# Nanobody variants against an acyl-CoA thioester hydrolase

The target is an acyl-CoA thioester hydrolase from Opitutae.

Target sequence: MLSASVDIRVRYEETDKMGVVYHSNYFIWFEVARVALLDELGCPYSELEKDGFFLPVLKCEASFKLPAVFDDRLKITVRIEKLPVARIEASYVVKRGDILLATGSTQHAFVSVEGRVVRPPDSFLEIAKQYFSD

Starting nanobody, numbered sequentially along the chain: QVQLVESGGGMVQPGGSLRLSCAASGFPFRLSIMSWVRRAPGKGPEWVSDIIALEGETYYADSVKGRFTISRDNAKNTLYLQMNSLKPEDTALYYCVKHGVEGGKPVRSWGQGTQVTVSS

Folding the sequences together gives this model.
Amino acid sequence: MLSASVDIRVRYEETDKMGVVYHSNYFIWFEVARVALLDELGCPYSELEKDGFFLPVLKCEASFKLPAVFDDRLKITVRIEKLPVARIEASYVVKRGDILLATGSTQHAFVSVEGRVVRPPDSFLEIAKQYFSD
Amino acid sequence: QVQLVESGGGMVQPGGSLRLSCAASGFPFRLSIMSWVRRAPGKGPEWVSDIIALEGETYYADSVKGRFTISRDNAKNTLYLQMNSLKPEDTALYYCVKHGVEGGKPVRSWGQGTQVTVSS
Repeated sequence: MLSASVDIRVRYEETDKMGVVYHSNYFIWFEVARVALLDELGCPYSELEKDGFFLPVLKCEASFKLPAVFDDRLKITVRIEKLPVARIEASYVVKRGDILLATGSTQHAFVSVEGRVVRPPDSFLEIAKQYFSD
Repeated sequence: QVQLVESGGGMVQPGGSLRLSCAASGFPFRLSIMSWVRRAPGKGPEWVSDIIALEGETYYADSVKGRFTISRDNAKNTLYLQMNSLKPEDTALYYCVKHGVEGGKPVRSWGQGTQVTVSS
């Protein structure tokens, strides 16, 4: 399976007037983790986009257990447990130390800049297969 | 370069309605997560609503849930906020915000805002 982790330090602009992180920031943090995963895989988002391949969020869910606040030090872990052929299904865990703050999931497909679903690039599939056993 | 231009603000009585628009350019709008954020006079930013890419899901702050509706027209590169049952507490400068990731970090682009004033 594929996995990566990133560290996030919560900034003021990510919090509301009560000092609590906006829900939408979790989806952005999920994206940061996906970008890091693709970097580690050798298929950076920037190179895919140059070649006309985009990975927008088609579906998302999140479960918020505890709030995050300004200056929290968080670890976001992304996992892809299924070989991503037609769809990419990712799951996320957000922790402050050992404390679980949130979980989430997203679904993606490769799309063109016009938004039409396209086949994944062969280079992506060949690299990704190395992380999955039959 | 990213440009976001909000419009549709104005003065309205409590209970009234307004529809805000945000004209977007300089990026693949349909592939971006977009938000409305508001700032009341002398106060910090308050998140209002999100819409994810394409025809994606929407999210609302508790203070506006059931009264406000975010939507997008990807063909026109335009984000909307329909505001119904407006209250004096909704008085604020409303910003259109584009979210993204650059160099592995969250990046946000803001419009200049459109003023909404709710008073008797």

All structures and binding outcomes here are predictions, with no experimental measurements behind them.

## Trial 1: L31M+P106D

L31M+P106D ranks lower than the starting design, which serves as the reference. In CDR1, L31 rests against target F54 and P56, while P106 in CDR3 meets target I28 and V32. The variant cannot be placed reliably. A charge beside those aliphatic residues may be costly, but the methionine could also contribute.

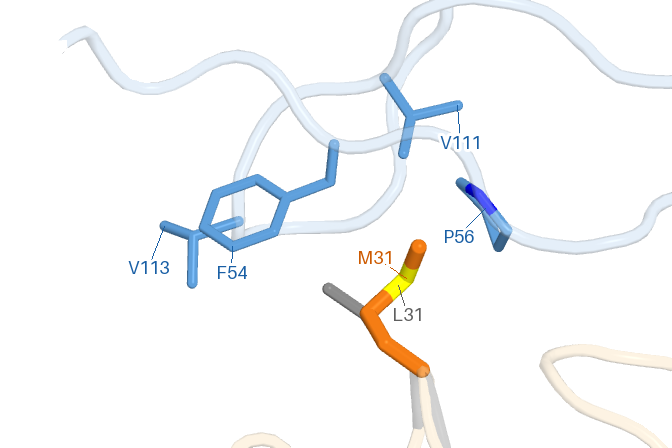
L31M overlaid on the reference pose near target F54, P56 and V111, with the old side chain gray, the new one orange and target residues blue. Here and below, any dashes link polar atoms that lie close in one sampled model; the description keeps to bonds found in a majority of the models.

## Trial 2: D50H+L54F

The CDR2 pair D50H+L54F is expected to reduce affinity. Binder D50 hydrogen-bonds to the side chain and backbone of target S24, and binder L54 touches target P56. The variant's binding mode is uncertain. Histidine may not reproduce those bonds, or phenylalanine may be too bulky.

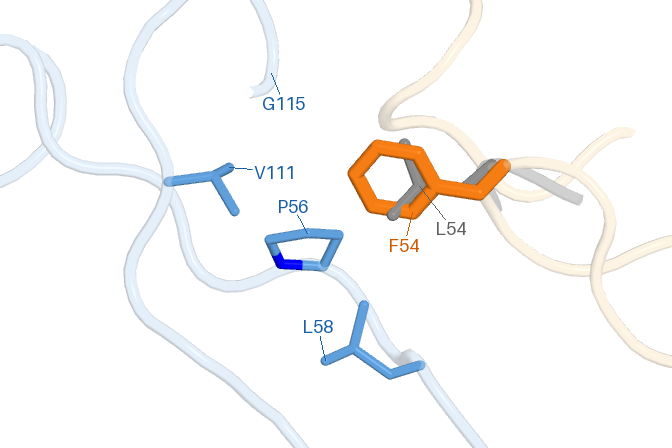
L54F beside target P56, L58 and V111.

## Trial 3: I52W

I52W is predicted to destabilize the complex. This CDR2 isoleucine lies against target V57 and C60. No dependable pose emerges with tryptophan, suggesting that the space suits an aliphatic side chain better than a broad indole ring.

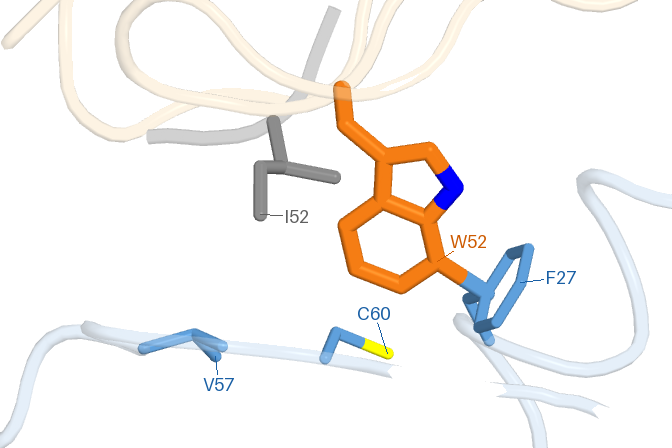
I52W with target F27, V57 and C60.

## Trial 4: I33K

I33K is expected to hurt binding. In CDR1, I33 only grazes F27 and I28 on a target helix. The variant's placement is unresolved, but lysine would plausibly bring a charge into nonpolar surroundings. Even a lightly engaged position can be selective.

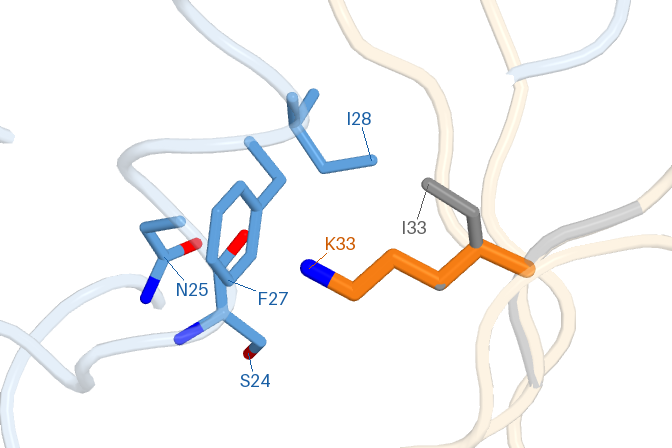
I33K overlaid on the reference pose near target S24, F27 and I28.

## Trial 5: V101S+P106S

With V101S+P106S, the design ranks lower. Both original CDR3 residues cover the target, V101 at target E31, V32 and V35, and P106 at target I28 and V32. The new contacts cannot be trusted. Small polar serines probably bury less of this surface, and replacing proline may loosen the loop.

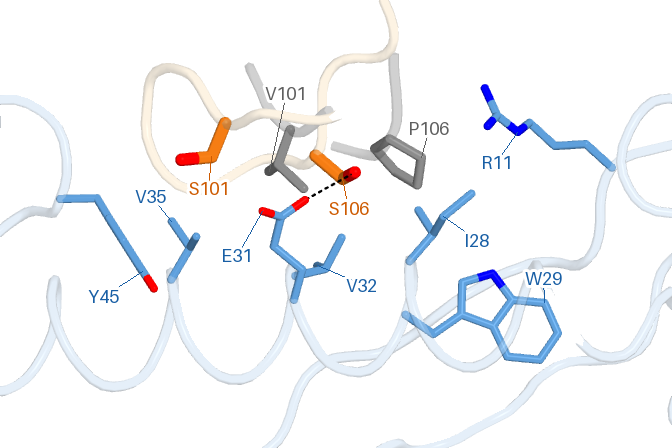
V101S+P106S near target I28, E31, V32 and V35.

## Trial 6: I52L+L54D

Together, I52L+L54D are expected to reduce affinity. The original side chains contact target V57 and C60, and target P56, respectively. The variant has no well-defined pose. Aspartate seems a poor partner for a proline ring, though the altered branching at binder position 52 may matter too.

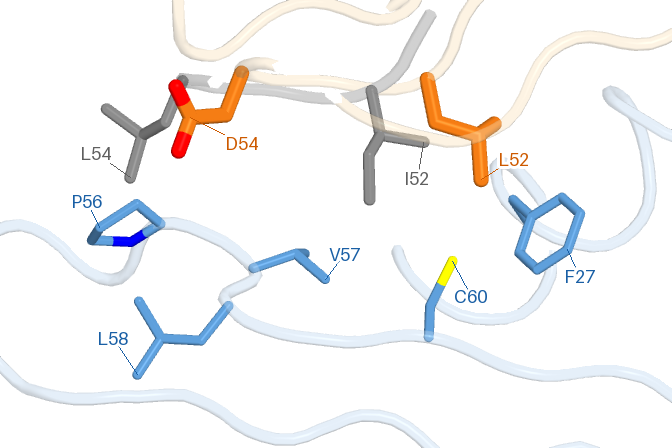
I52L+L54D alongside target P56, V57 and C60.

## Trial 7: D50L+I52W

D50L+I52W is predicted to destabilize the complex. A leucine side chain cannot replace the hydrogen bonds from binder D50 to target S24, and tryptophan again replaces the isoleucine facing target V57 and C60. The pose is unreliable, and since I52W alone ranks lower, any separate cost of D50L is unknown.

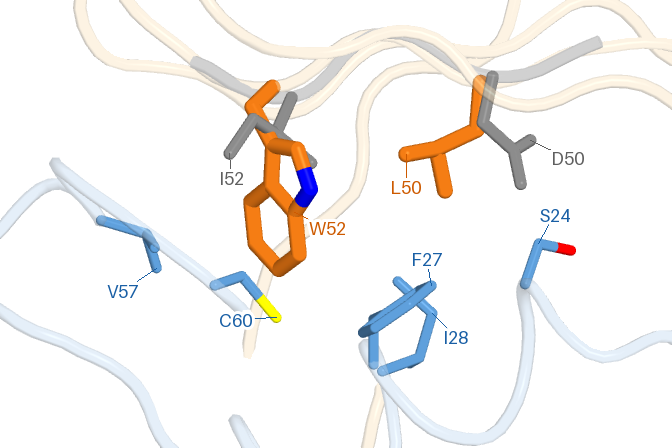
D50L+I52W near target S24, F27, V57 and C60.

## Trial 8: L54V

L54V is expected to enhance affinity, and the variant becomes the reference. Where leucine touches only target P56, valine meets P56 and L58 and forms a backbone-to-backbone hydrogen bond with target V57. Nearby, binder I52, A53 and E55 gain contacts with target F27, V57 and K59, respectively. The shorter, β-branched side chain may let CDR2 settle more closely along the target strand.

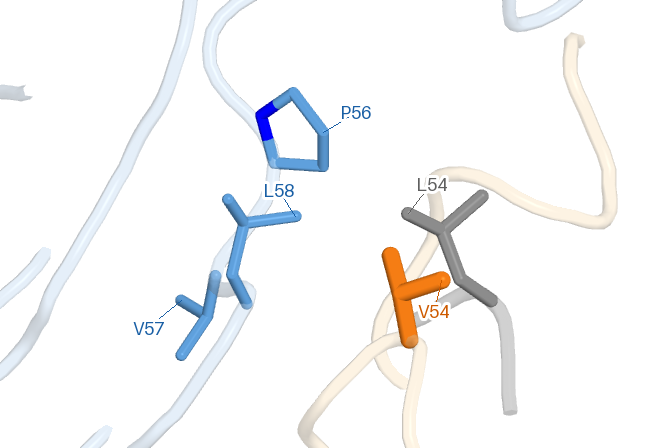
L54V beside target P56, V57 and L58.

## Trial 9: A53V+R108N

A53V+R108N ranks lower than the new reference. Binder A53 sits against target V57 and K59. In CDR3, R108 makes a salt bridge with target E13 and a hydrogen bond to target N25, although the target's positive R11 is close. The variant cannot be positioned with confidence, so lost charge pairing and crowding by valine both remain possible causes.

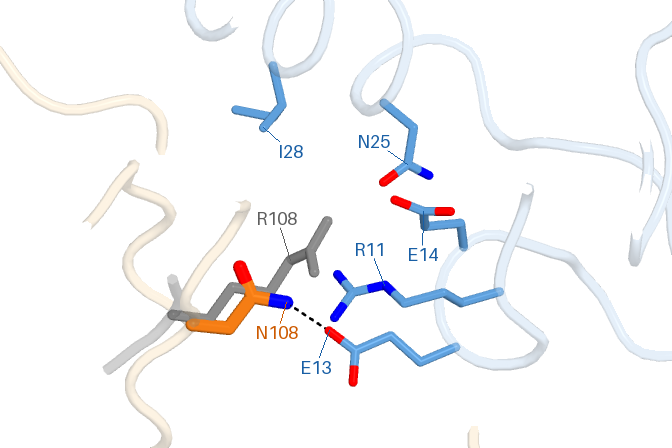
R108N among target R11, E13, E14 and N25.

## Trial 10: E57T+R108H

E57T+R108H is expected to help, and both mutations carry forward. In CDR2, T57 keeps the glutamate's contact with target C60. Binder H108 lies against target E13 and E14, giving up arginine's salt bridge and hydrogen bond but also its repulsion from target R11. In the framework, P45 gains a backbone hydrogen bond with target K17, and binder K43 no longer sits near that like charge. Neither mutation can be credited alone.

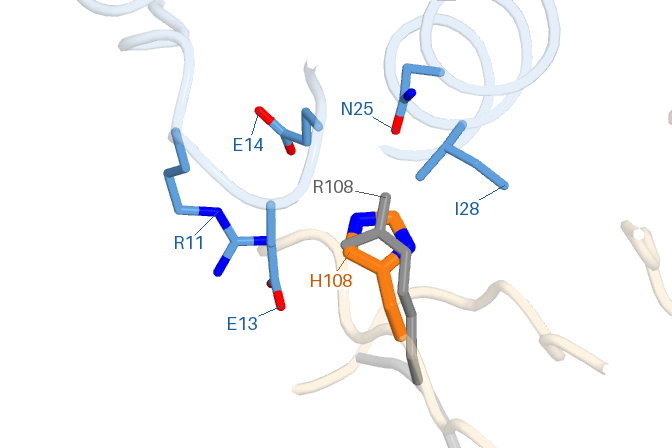
R108H near target R11, E13, E14 and N25.

## Trial 11: V54L+H108R

The double reversion V54L+H108R ranks far lower. Binder L54 keeps its contact with target L58 but loses target P56 and the backbone bond to V57. Binder R108 hydrogen-bonds to target N25 and the E13 backbone, without a salt bridge.

Binder I33 also loses target F27 and I28, and binder D50 loses its bond to the target S24 backbone. New bonds from binder R30 and P45 to target E114 and Y22 apparently do not compensate. Such scattered changes suggest a shift across the interface, which either mutation could cause.

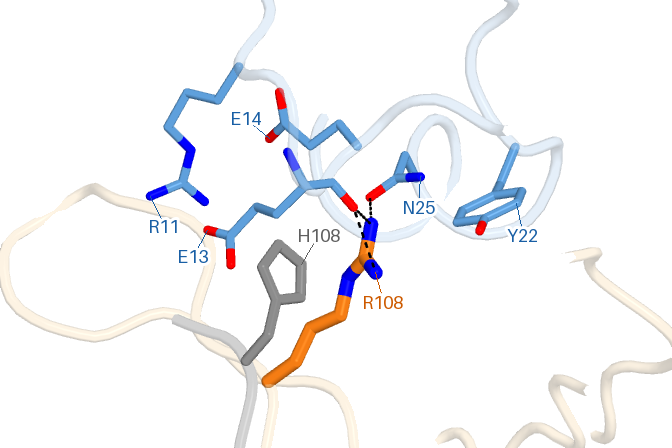
H108R with target R11, E13, E14, Y22 and N25.

## Trial 12: L31D

L31D is predicted to destabilize the complex severely. The reference leucine covers target F54 and P56, whereas the aspartate variant yields no credible pose. These nonpolar rings probably offer a carboxylate nothing in return for the water it must shed.

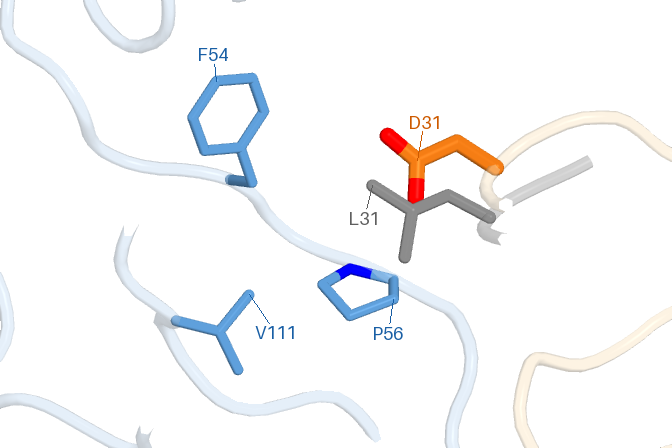
L31D facing target F54, P56 and V111.

## Trial 13: L31F+H108R

L31F+H108R ranks higher and becomes the reference. Binder F31 retains the contacts with target F54 and P56 and extends to V111, consistent with a larger ring covering more of a hydrophobic patch. Where histidine simply rests against target E13 and E14, binder R108 forms salt bridges with both and hydrogen-bonds to target N25. Binder R30 gains a bond to the backbone of target E114.

Either mutation may supply the gain. H108R also appears in trial 11 with different contacts, so its value may depend on the rest of the interface.

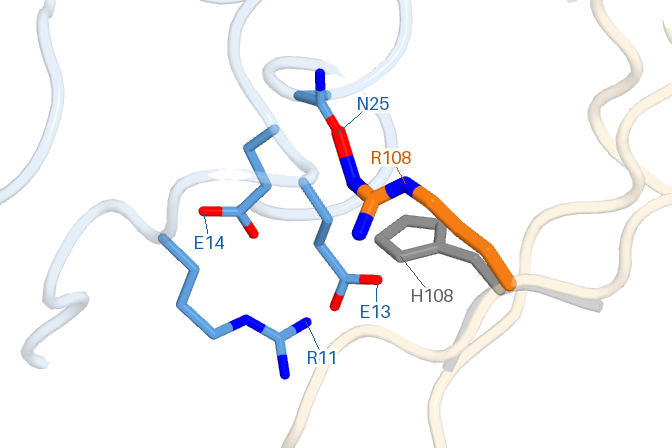
H108R beside target R11, E13, E14 and N25.

## Trial 14: V54L

On its own, V54L is expected to reduce affinity, so valine stays. Leucine keeps the contact with target P56 and the backbone bond to target V57 but loses target L58, and binder Y59 parts from target F64. The backbone bond alone therefore does not explain the preference. Valine's advantage more likely lies in meeting P56 and L58 together, which leucine does in none of these poses.

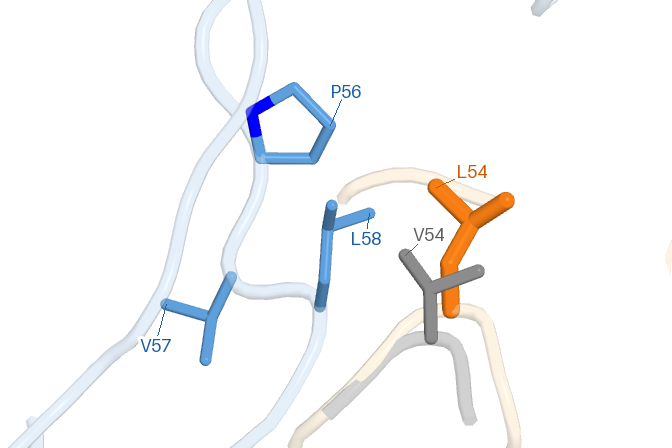
V54L next to target P56, V57 and L58.

## Trial 15: R108G

R108G is expected to hurt binding badly. Glycine makes no lasting target contact, so the salt bridges to target E13 and E14 and the bond to N25 disappear. Binder P45 and D50 also lose their bonds to the target backbone at K17 and S24, and binder W47 leaves target H23. The arginine may thus help hold neighboring parts of the interface in place.

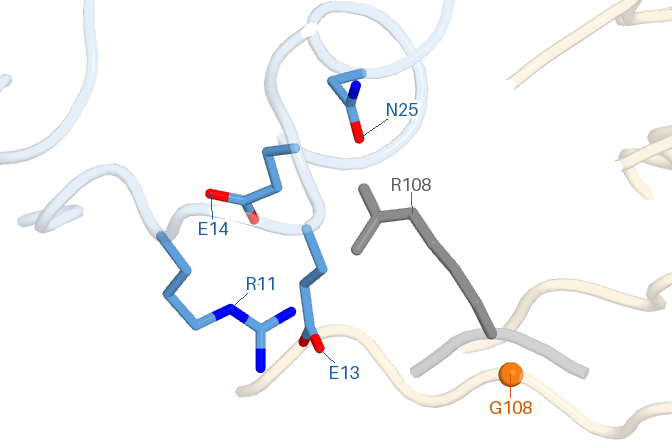
R108G near target R11, E13, E14 and N25.

## Trial 16: R30N

R30N leaves predicted affinity essentially unchanged, and the reference keeps R30. This CDR1 arginine hydrogen-bonds to the backbone of target E114, while asparagine finds no consistent partner. That bond to a target loop appears to contribute little.

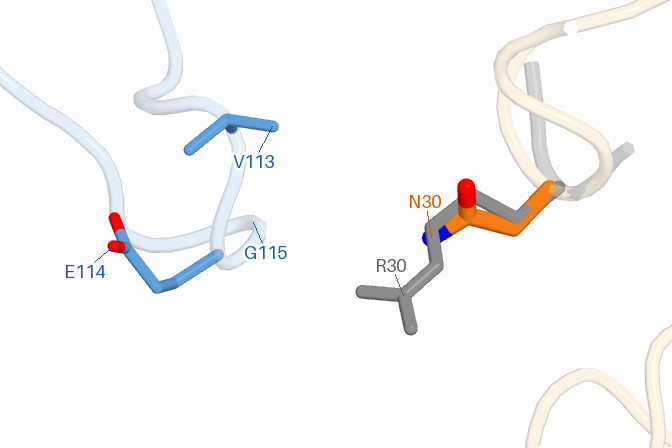
R30N beside target V113, E114 and G115.

## The best-ranked design

The trial 13 variant is the overall best. It carries L31F+L54V+E57T, with position 108 back to its original arginine. It ranks far higher than the start, and its interface is predicted with confidence.

Final sequence: QVQLVESGGGMVQPGGSLRLSCAASGFPFRFSIMSWVRRAPGKGPEWVSDIIAVEGTTYYADSVKGRFTISRDNAKNTLYLQMNSLKPEDTALYYCVKHGVEGGKPVRSWGQGTQVTVSS

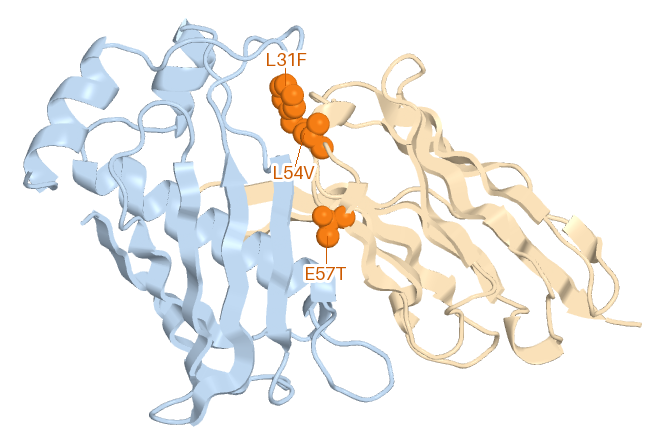
The whole final complex, with the target pale blue, the binder pale orange and the side chains of L31F, L54V and E57T as orange spheres.

## What this target wants from a binder

The predictions favor hydrophobic side chains sized to their sites. Binder position 31 suits a large nonpolar residue over target F54, P56 and V111, although phenylalanine's own benefit is not isolated. Along target P56 to C60, compact residues fare better: valine over leucine at binder position 54, and isoleucine over tryptophan at 52.

Across target F27, I28 and V32, the favored design keeps binder I33, V101 and P106 nonpolar. Its polar anchors include binder R108, paired with target E13, E14 and N25, and binder D50, bonded to target S24. Histidine also appears workable at 108. Support for D50, V101 and P106 comes only from contacts and paired mutations, while the framework contacts with target K17, Y22 and H23 are not directly tested.

The predictions most strongly disfavor aspartate at binder position 31 and glycine at 108. They also argue against lysine at 33 and added bulk at 52 or 54, whereas position 30 tolerates asparagine.